The target is the transcription elongation factor GreA from the Patescibacteria group.

Target sequence: MTDDVQYMTQQKLDNLKAELDELENEKTPAIAKRIDEAKQMGDLSENAEYHAARDEMSWAKSRVIELKNLLDNAEIISEGKSSFVQIGSTVTVKINGKEKDYTIVGAQEADPVSGKISNESPLGSAFLGREKNEEIQVTLPSGVQVYKIVDIK

Starting binder sequence: QSEFLRYLYRQIEKAENEEEAEERLELVYRILEEKVTDPKLFRRYRKYVADYFIFYGNELEERENQ

Predicted structure:
């Protein structure tokens, strides 16, 4: 677990930090107060609110652990141009005589409709580490497509 | 596995244009959610159909451009 690198943009990193801050400094103190207040109330109120607050605290603490692990293993994707395709790169490819842009992203950000390809998919993984002017062959049941890398942004 | 994945690809291949292909992709994702309970297998199939959508979208574009 501690050796897993988590590639992300600066904006994603900032969002995760903001979520962690909210959980630690606003939500968990508020939940703890609700637990204490439920303990002071009568049987019916204590049962329902107490269990809800305990469940929320359990989720919140698990999320904090997850966020800290993600942040401890975070690697910021470079925004500058690279000579090699990496996670975060936008590649311009030539396919069927037409140029298209694809962005290589982490699996959580994949969206094929907008051209965001998972680094873990067959196509995305085939682009990683490639250079300008390389050709990538993809064999599918309906045939072969050849992608030529024209530019890496 | 192979036959199910081929069936999913055929659903996308029914599209005659890019807008229909997007609708078909959503249908395929719903089929995956309903039929595949193993999270690891689900994520694998989702990646494969996403790649196929890109592939088939390129084929549709070529047909339209003449």

Every structure and binding outcome described here was computed, and none was measured.

## Design 1: Glu61 to lysine

Lysine in place of Glu61, in the binder's third helix, was predicted to be damaging relative to the starting design. The glutamate had rested against target Lys98 and formed salt bridges with both Lys98 and Lys100. The variant could not be placed reliably on the target, plausibly because reversing the charge turned that attraction into repulsion. The starting design remained the current lead.

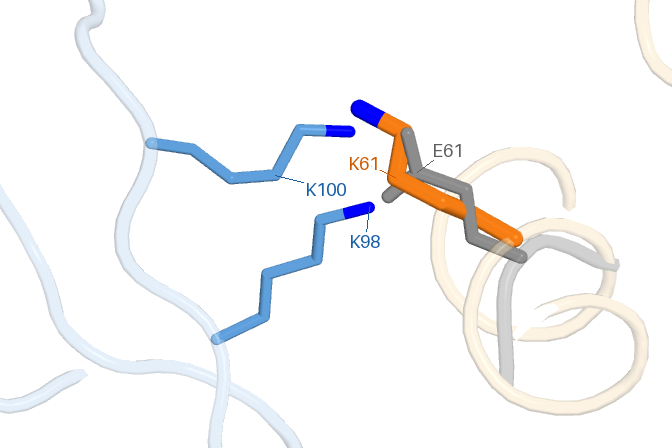
Lysine in place of Glu61, overlaid on the earlier pose near target Lys98 and Lys100, with the old side chain gray, the new one orange and target residues blue. Each close-up shows one of several predicted models, with close polar atoms joined by dashes; the text goes by what most predictions agree on, which may be fewer bonds.

## Design 2: Asp51 to leucine

With leucine in place of Asp51, also in the third helix, predicted binding was reduced. The aspartate had hydrogen-bonded to target Ser121 and the backbone of Leu123, while also packing against Leu123. Leucine is similar in shape but cannot accept hydrogen bonds through its side chain, which may explain why no dependable complex emerged.

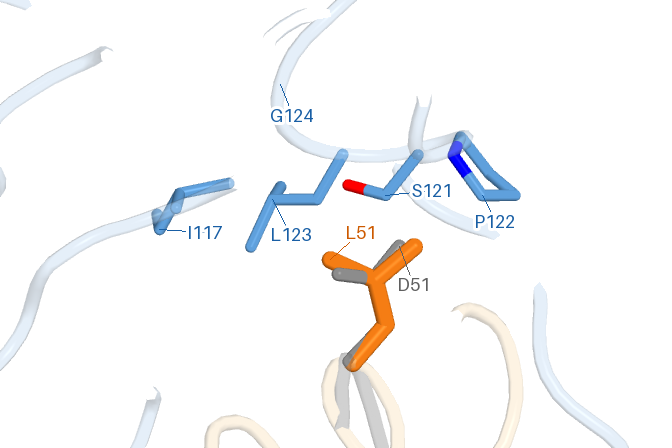
Leucine in place of Asp51, overlaid on the earlier pose beside target Ser121, Pro122 and Leu123.

## Design 3: Glu61 to aspartate

Aspartate in place of Glu61 was predicted to be tolerated, with about the same outcome as the current lead. The shorter acid still touched target Lys98 and paired with Lys100, although the salt bridge to Lys98 disappeared. Together with the lysine result, this suggested that charge mattered more than reach here. The swap was not carried forward.

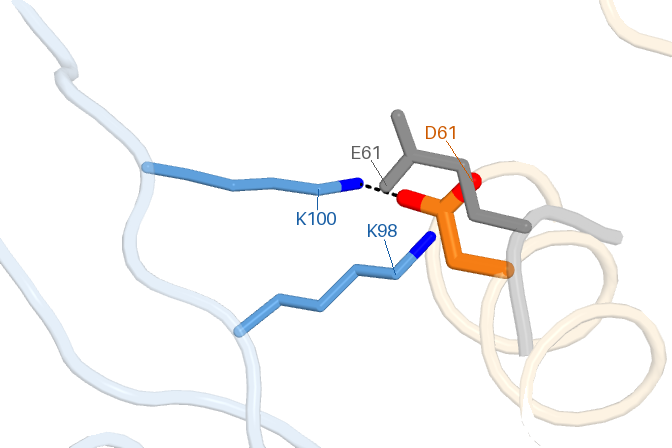
Aspartate in place of Glu61, with target Lys98 and Lys100.

## Design 4: Phe55 to tryptophan

The calculation disfavored tryptophan in place of Phe55 in the third helix. The phenylalanine had lain against target Leu140, Ser142 and Gln145, with a backbone hydrogen bond to Gln145. With tryptophan, the binder's position became uncertain. The larger, partly polar ring system may have been a poor fit for the space that phenylalanine occupied.

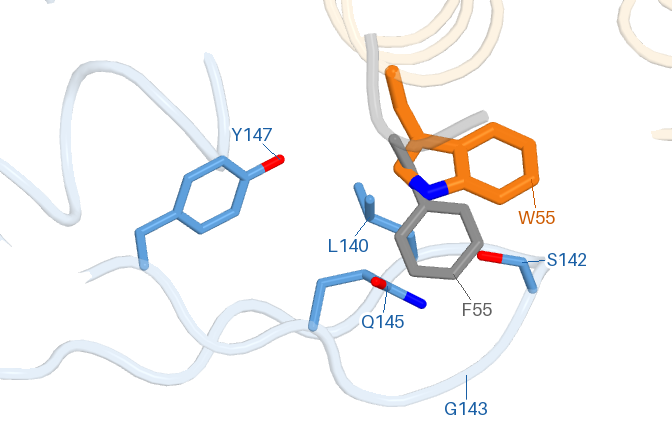
Tryptophan in place of Phe55, near target Leu140, Ser142, Gln145 and Tyr147.

## Design 5: Tyr29 to phenylalanine

Phenylalanine in place of Tyr29, in the binder's second helix, reduced predicted binding. The tyrosine had only grazed target Pro112, yet removing its hydroxyl left no trustworthy model of the complex. So light a contact did not explain the result.

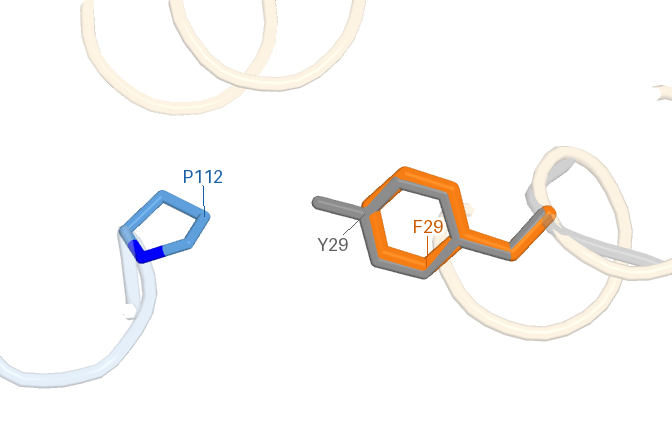
Phenylalanine in place of Tyr29, overlaid on the earlier pose near target Pro112.

## Design 6: Tyr48 to valine

Valine in place of Tyr48 in the third helix was disfavored by the calculation. The tyrosine had packed against Pro122 in a target loop, and the variant found no convincing placement. Aromatic rings offer a broad face to proline, which valine probably could not match. Its branching close to the backbone also suits a helix less well.

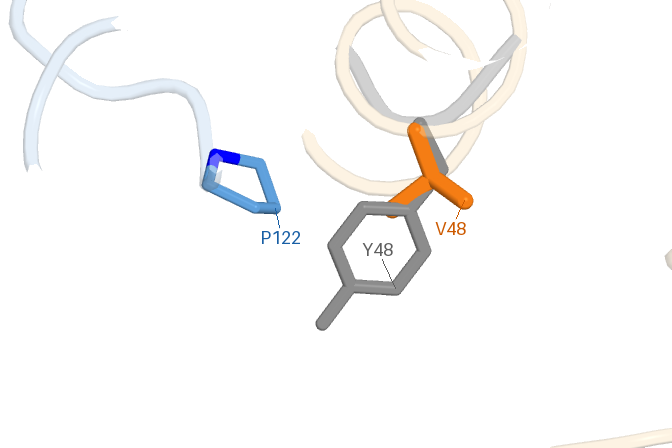
Valine in place of Tyr48, overlaid on the earlier pose beside target Pro122.

## Design 7: Arg6 to methionine

Methionine in place of Arg6, in the binder's first helix, was predicted to be advantageous, and this design became the current lead. The arginine had just brushed target Pro141, and the methionine made no lasting contact with the target.

The larger changes came elsewhere. Binder Tyr9 left Pro141, while binder Phe55 traded its packing on Ser142 and Gln145 for Leu123, Val138 and Tyr147. This more hydrophobic setting for the ring may have accounted for the gain, though how the swap brought it about was unclear.

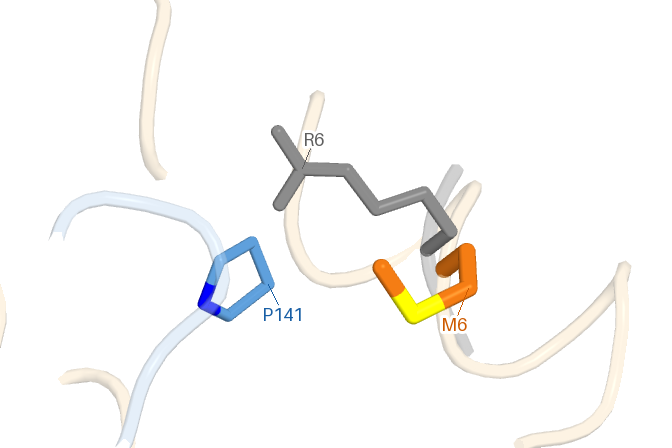
Methionine in place of Arg6, with target Pro141.

## Design 8: Phe55 to tyrosine

Predicted binding was sharply reduced by tyrosine in place of Phe55. In the current lead, the ring sat among target Leu123, Val138, Leu140 and Tyr147, and the backbone hydrogen bond to Gln145 persisted. The variant yielded no reliable complex. Like tryptophan, tyrosine added both bulk and a polar group, suggesting that the site had little tolerance for one or both.

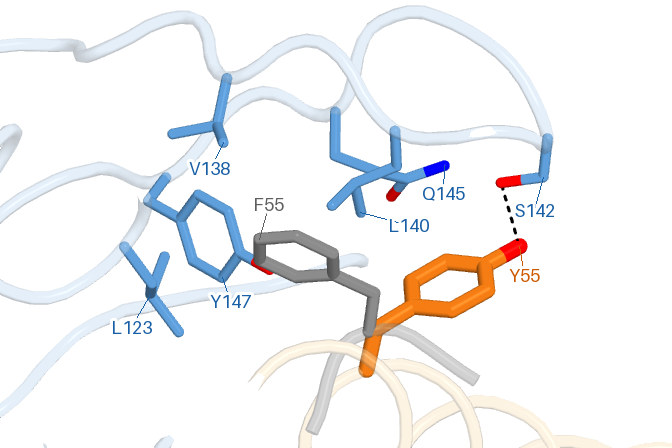
Tyrosine in place of Phe55, near target Leu123, Val138, Leu140 and Tyr147.

## Design 9: Asn58 to glutamine

Glutamine in place of Asn58 in the third helix was predicted to be severely damaging. The asparagine had hydrogen-bonded to target Lys100, Tyr102 and Tyr147, touched Ile95 and made a backbone hydrogen bond with Asn96. The variant could not be positioned with confidence. Glutamine carries the same amide on a longer arm, so this network probably depended on exact reach.

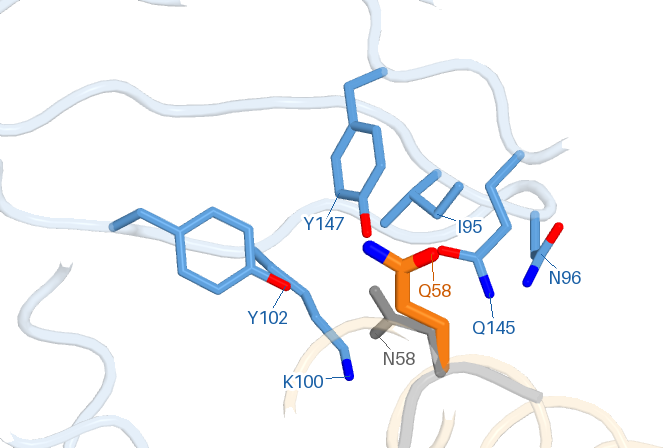
Glutamine in place of Asn58, overlaid on the earlier pose among target Ile95, Asn96, Lys100, Tyr102 and Tyr147.

## Design 10: Glu22 to aspartate

The calculation strongly disfavored aspartate in place of Glu22 in the second helix. The glutamate had leaned on target Val113, and the shorter residue left the binding arrangement unresolved. Since the charge was retained, the likelier causes were the smaller nonpolar stem available to the valine or aspartate's weaker tendency to form a helix.

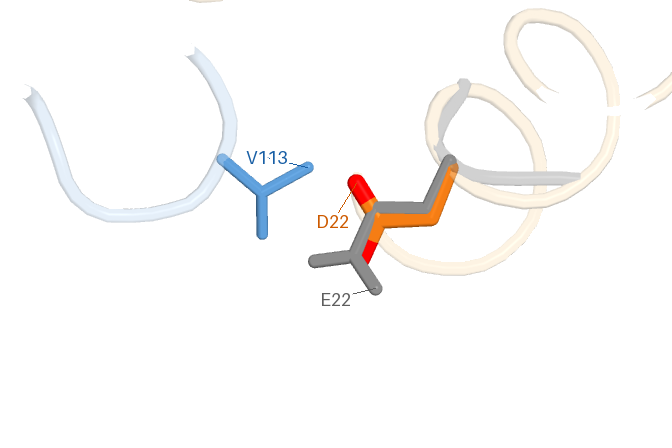
Aspartate in place of Glu22, overlaid on the earlier pose near target Val113.

## Design 11: Ala50 to methionine

With methionine in place of Ala50 in the third helix, predicted binding was greatly reduced. The alanine's methyl group had sat directly against target Pro112, and no credible complex was found after the swap. The helix probably approached this loop too closely to accommodate a long side chain, even a flexible, nonpolar one.

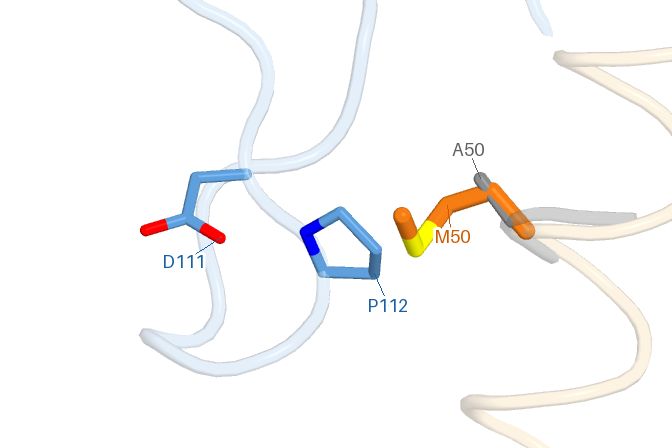
Methionine in place of Ala50, overlaid on the earlier pose beside target Asp111 and Pro112.

## Design 12: Tyr29 to phenylalanine, with Met6

Phenylalanine in place of Tyr29, this time on the lead carrying Met6, was predicted to be highly damaging. As before, the tyrosine had made only glancing contact with target Pro112, and the variant's placement was uncertain. The repeat suggested that the hydroxyl mattered, perhaps within the binder itself, but the interface contacts offered no explanation.

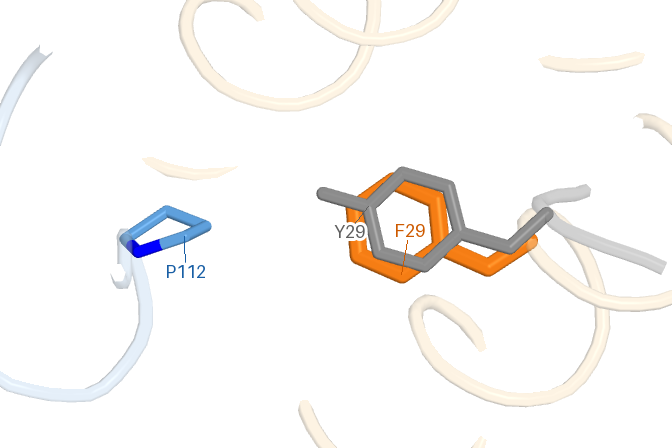
Phenylalanine in place of Tyr29, with target Pro112.

## Design 13: Lys47 to glycine

Glycine in place of Lys47 in the third helix was strongly favored by the calculation and joined Met6 in the current lead. The lysine had packed against target Glu120 and Ser121 and formed a salt bridge with Glu120, whereas glycine only skimmed Ser121.

Binder Arg43 took over the pairing with Glu120, binder Lys40 gained a salt bridge to target Asp4, and Phe55 regained its packing on Gln145. Removing the long side chain may have let the helix settle more comfortably against the target, outweighing glycine's usual cost to helix stability.

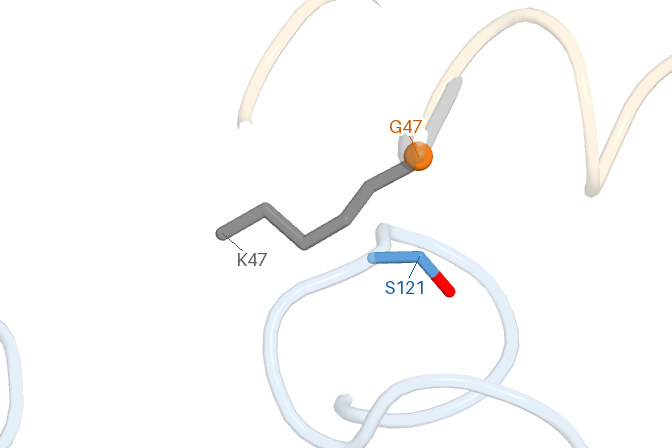
Glycine in place of Lys47 near target Ser121, with the earlier binder overlaid on the new pose.

## Design 14: Arg43 to methionine

Methionine in place of Arg43 in the third helix left predicted binding essentially unchanged. The arginine's salt bridge to target Glu120 and hydrogen bond to the Asp3 backbone gave way to packing against Ala107. Either the new contact compensated or the polar ones had been worth little, so the Arg43 salt bridge seemed unlikely to be the sole reason for the preceding gain. The lead kept its arginine.

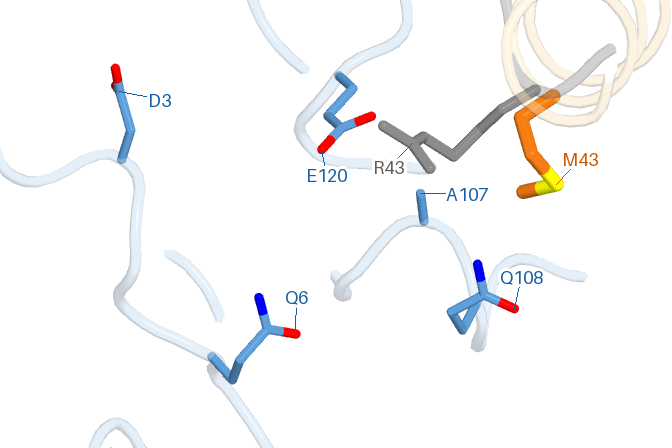
Methionine in place of Arg43, near target Asp3, Ala107 and Glu120.

## Design 15: Glu59 to glutamine

Glutamine in place of Glu59 in the third helix was predicted to be tolerated, without a clear gain or loss. The glutamate had lightly touched target Ser142 and Gln145, while the neutral amide hydrogen-bonded to Gln145. Nearby, binder Asn58 gained a hydrogen bond to Tyr102 and lost one to Tyr147. These exchanges apparently had little net value, and the swap was not retained.

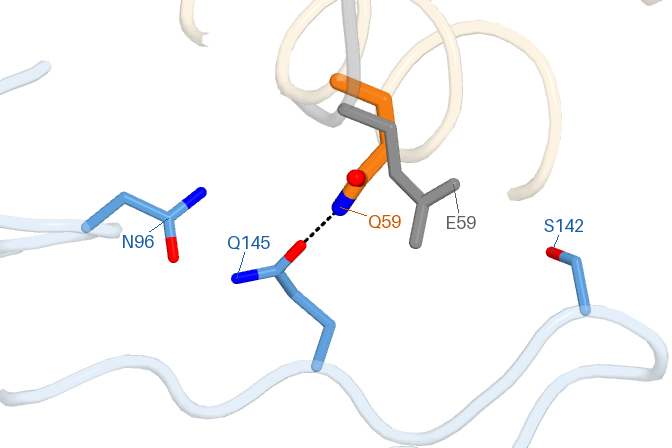
Glutamine in place of Glu59, with target Asn96, Ser142 and Gln145.

## Design 16: Leu41 to threonine

Predicted binding was improved by threonine in place of Leu41, early in the third helix. Neither residue made sustained contact with the target, and the only change noted elsewhere was that binder Phe55 stopped packing against Gln145. The contacts therefore did not account for the benefit. Thr41 was carried forward with Met6 and Gly47.

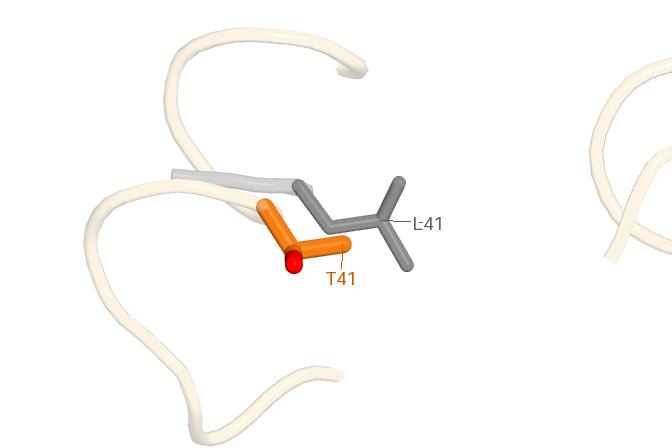
Threonine in place of Leu41, with no target residue close enough to be drawn.

## Design 17: Glu13 to glutamine

Glutamine in place of Glu13, in the first helix, was heavily disfavored by the calculation. Neither side chain engaged the target steadily, but the interface shifted. Binder Tyr9 returned to target Pro141, binder Tyr52 met Ser142, and Phe55 lost Leu123 and Tyr147 while regaining Gln145. This partly reversed the rearrangement seen with Met6, supporting the inference that the seating of Phe55 mattered. Why removing this charge caused the shift remained unclear.

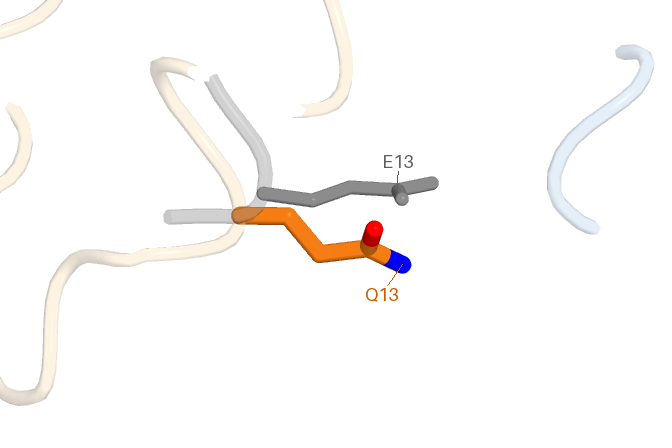
Glutamine in place of Glu13, with no target residue close enough to be drawn.

## The final design

The best design overall was Design 16, with methionine in place of Arg6, threonine in place of Leu41 and glycine in place of Lys47. Its predicted binding was much improved over the start, and its interface was modelled with confidence.

Final binder sequence: QSEFLMYLYRQIEKAENEEEAEERLELVYRILEEKVTDPKTFRRYRGYVADYFIFYGNELEERENQ

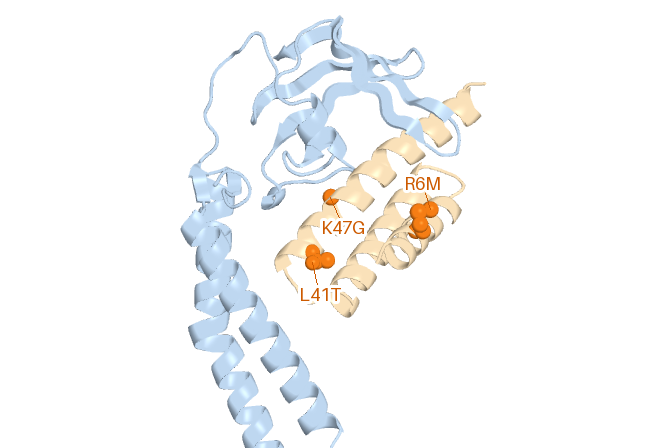
The whole final complex, with the target pale blue, the binder pale orange and the side chains that differ from the start shown as orange spheres.

## What the predictions favored

The binder's third helix carried most of the interface. At its center, the predictions favored phenylalanine at 55, seated among target Leu123, Val138, Leu140 and Tyr147. Binder Ile54 packed against Tyr102, Pro112, Ile117 and Leu123, and Phe53 against Pro112 and Val113, although neither was varied.

Around that core, the calculation preferred aspartate at 51 for target Ser121 and the Leu123 backbone, asparagine at 58 for Lys100, Tyr102 and Tyr147, and either acid at 61 for Lys100. It favored a small residue at 50 against Pro112, tyrosine at 48 against Pro122, glutamate at 22 against Val113, and glycine over lysine at 47. Positions 43 and 59 each tolerated the alternative tried.

The changes to avoid, by these predictions, were added bulk at 50, larger or more polar rings at 55, a longer amide at 58, shorter side chains at 22 and 48, a nonpolar residue at 51 and positive charge at 61. Residues with little or no target contact also counted: Met6, Glu13, Tyr29 and Thr41 were each favored over the alternative, for reasons their own contacts did not reveal.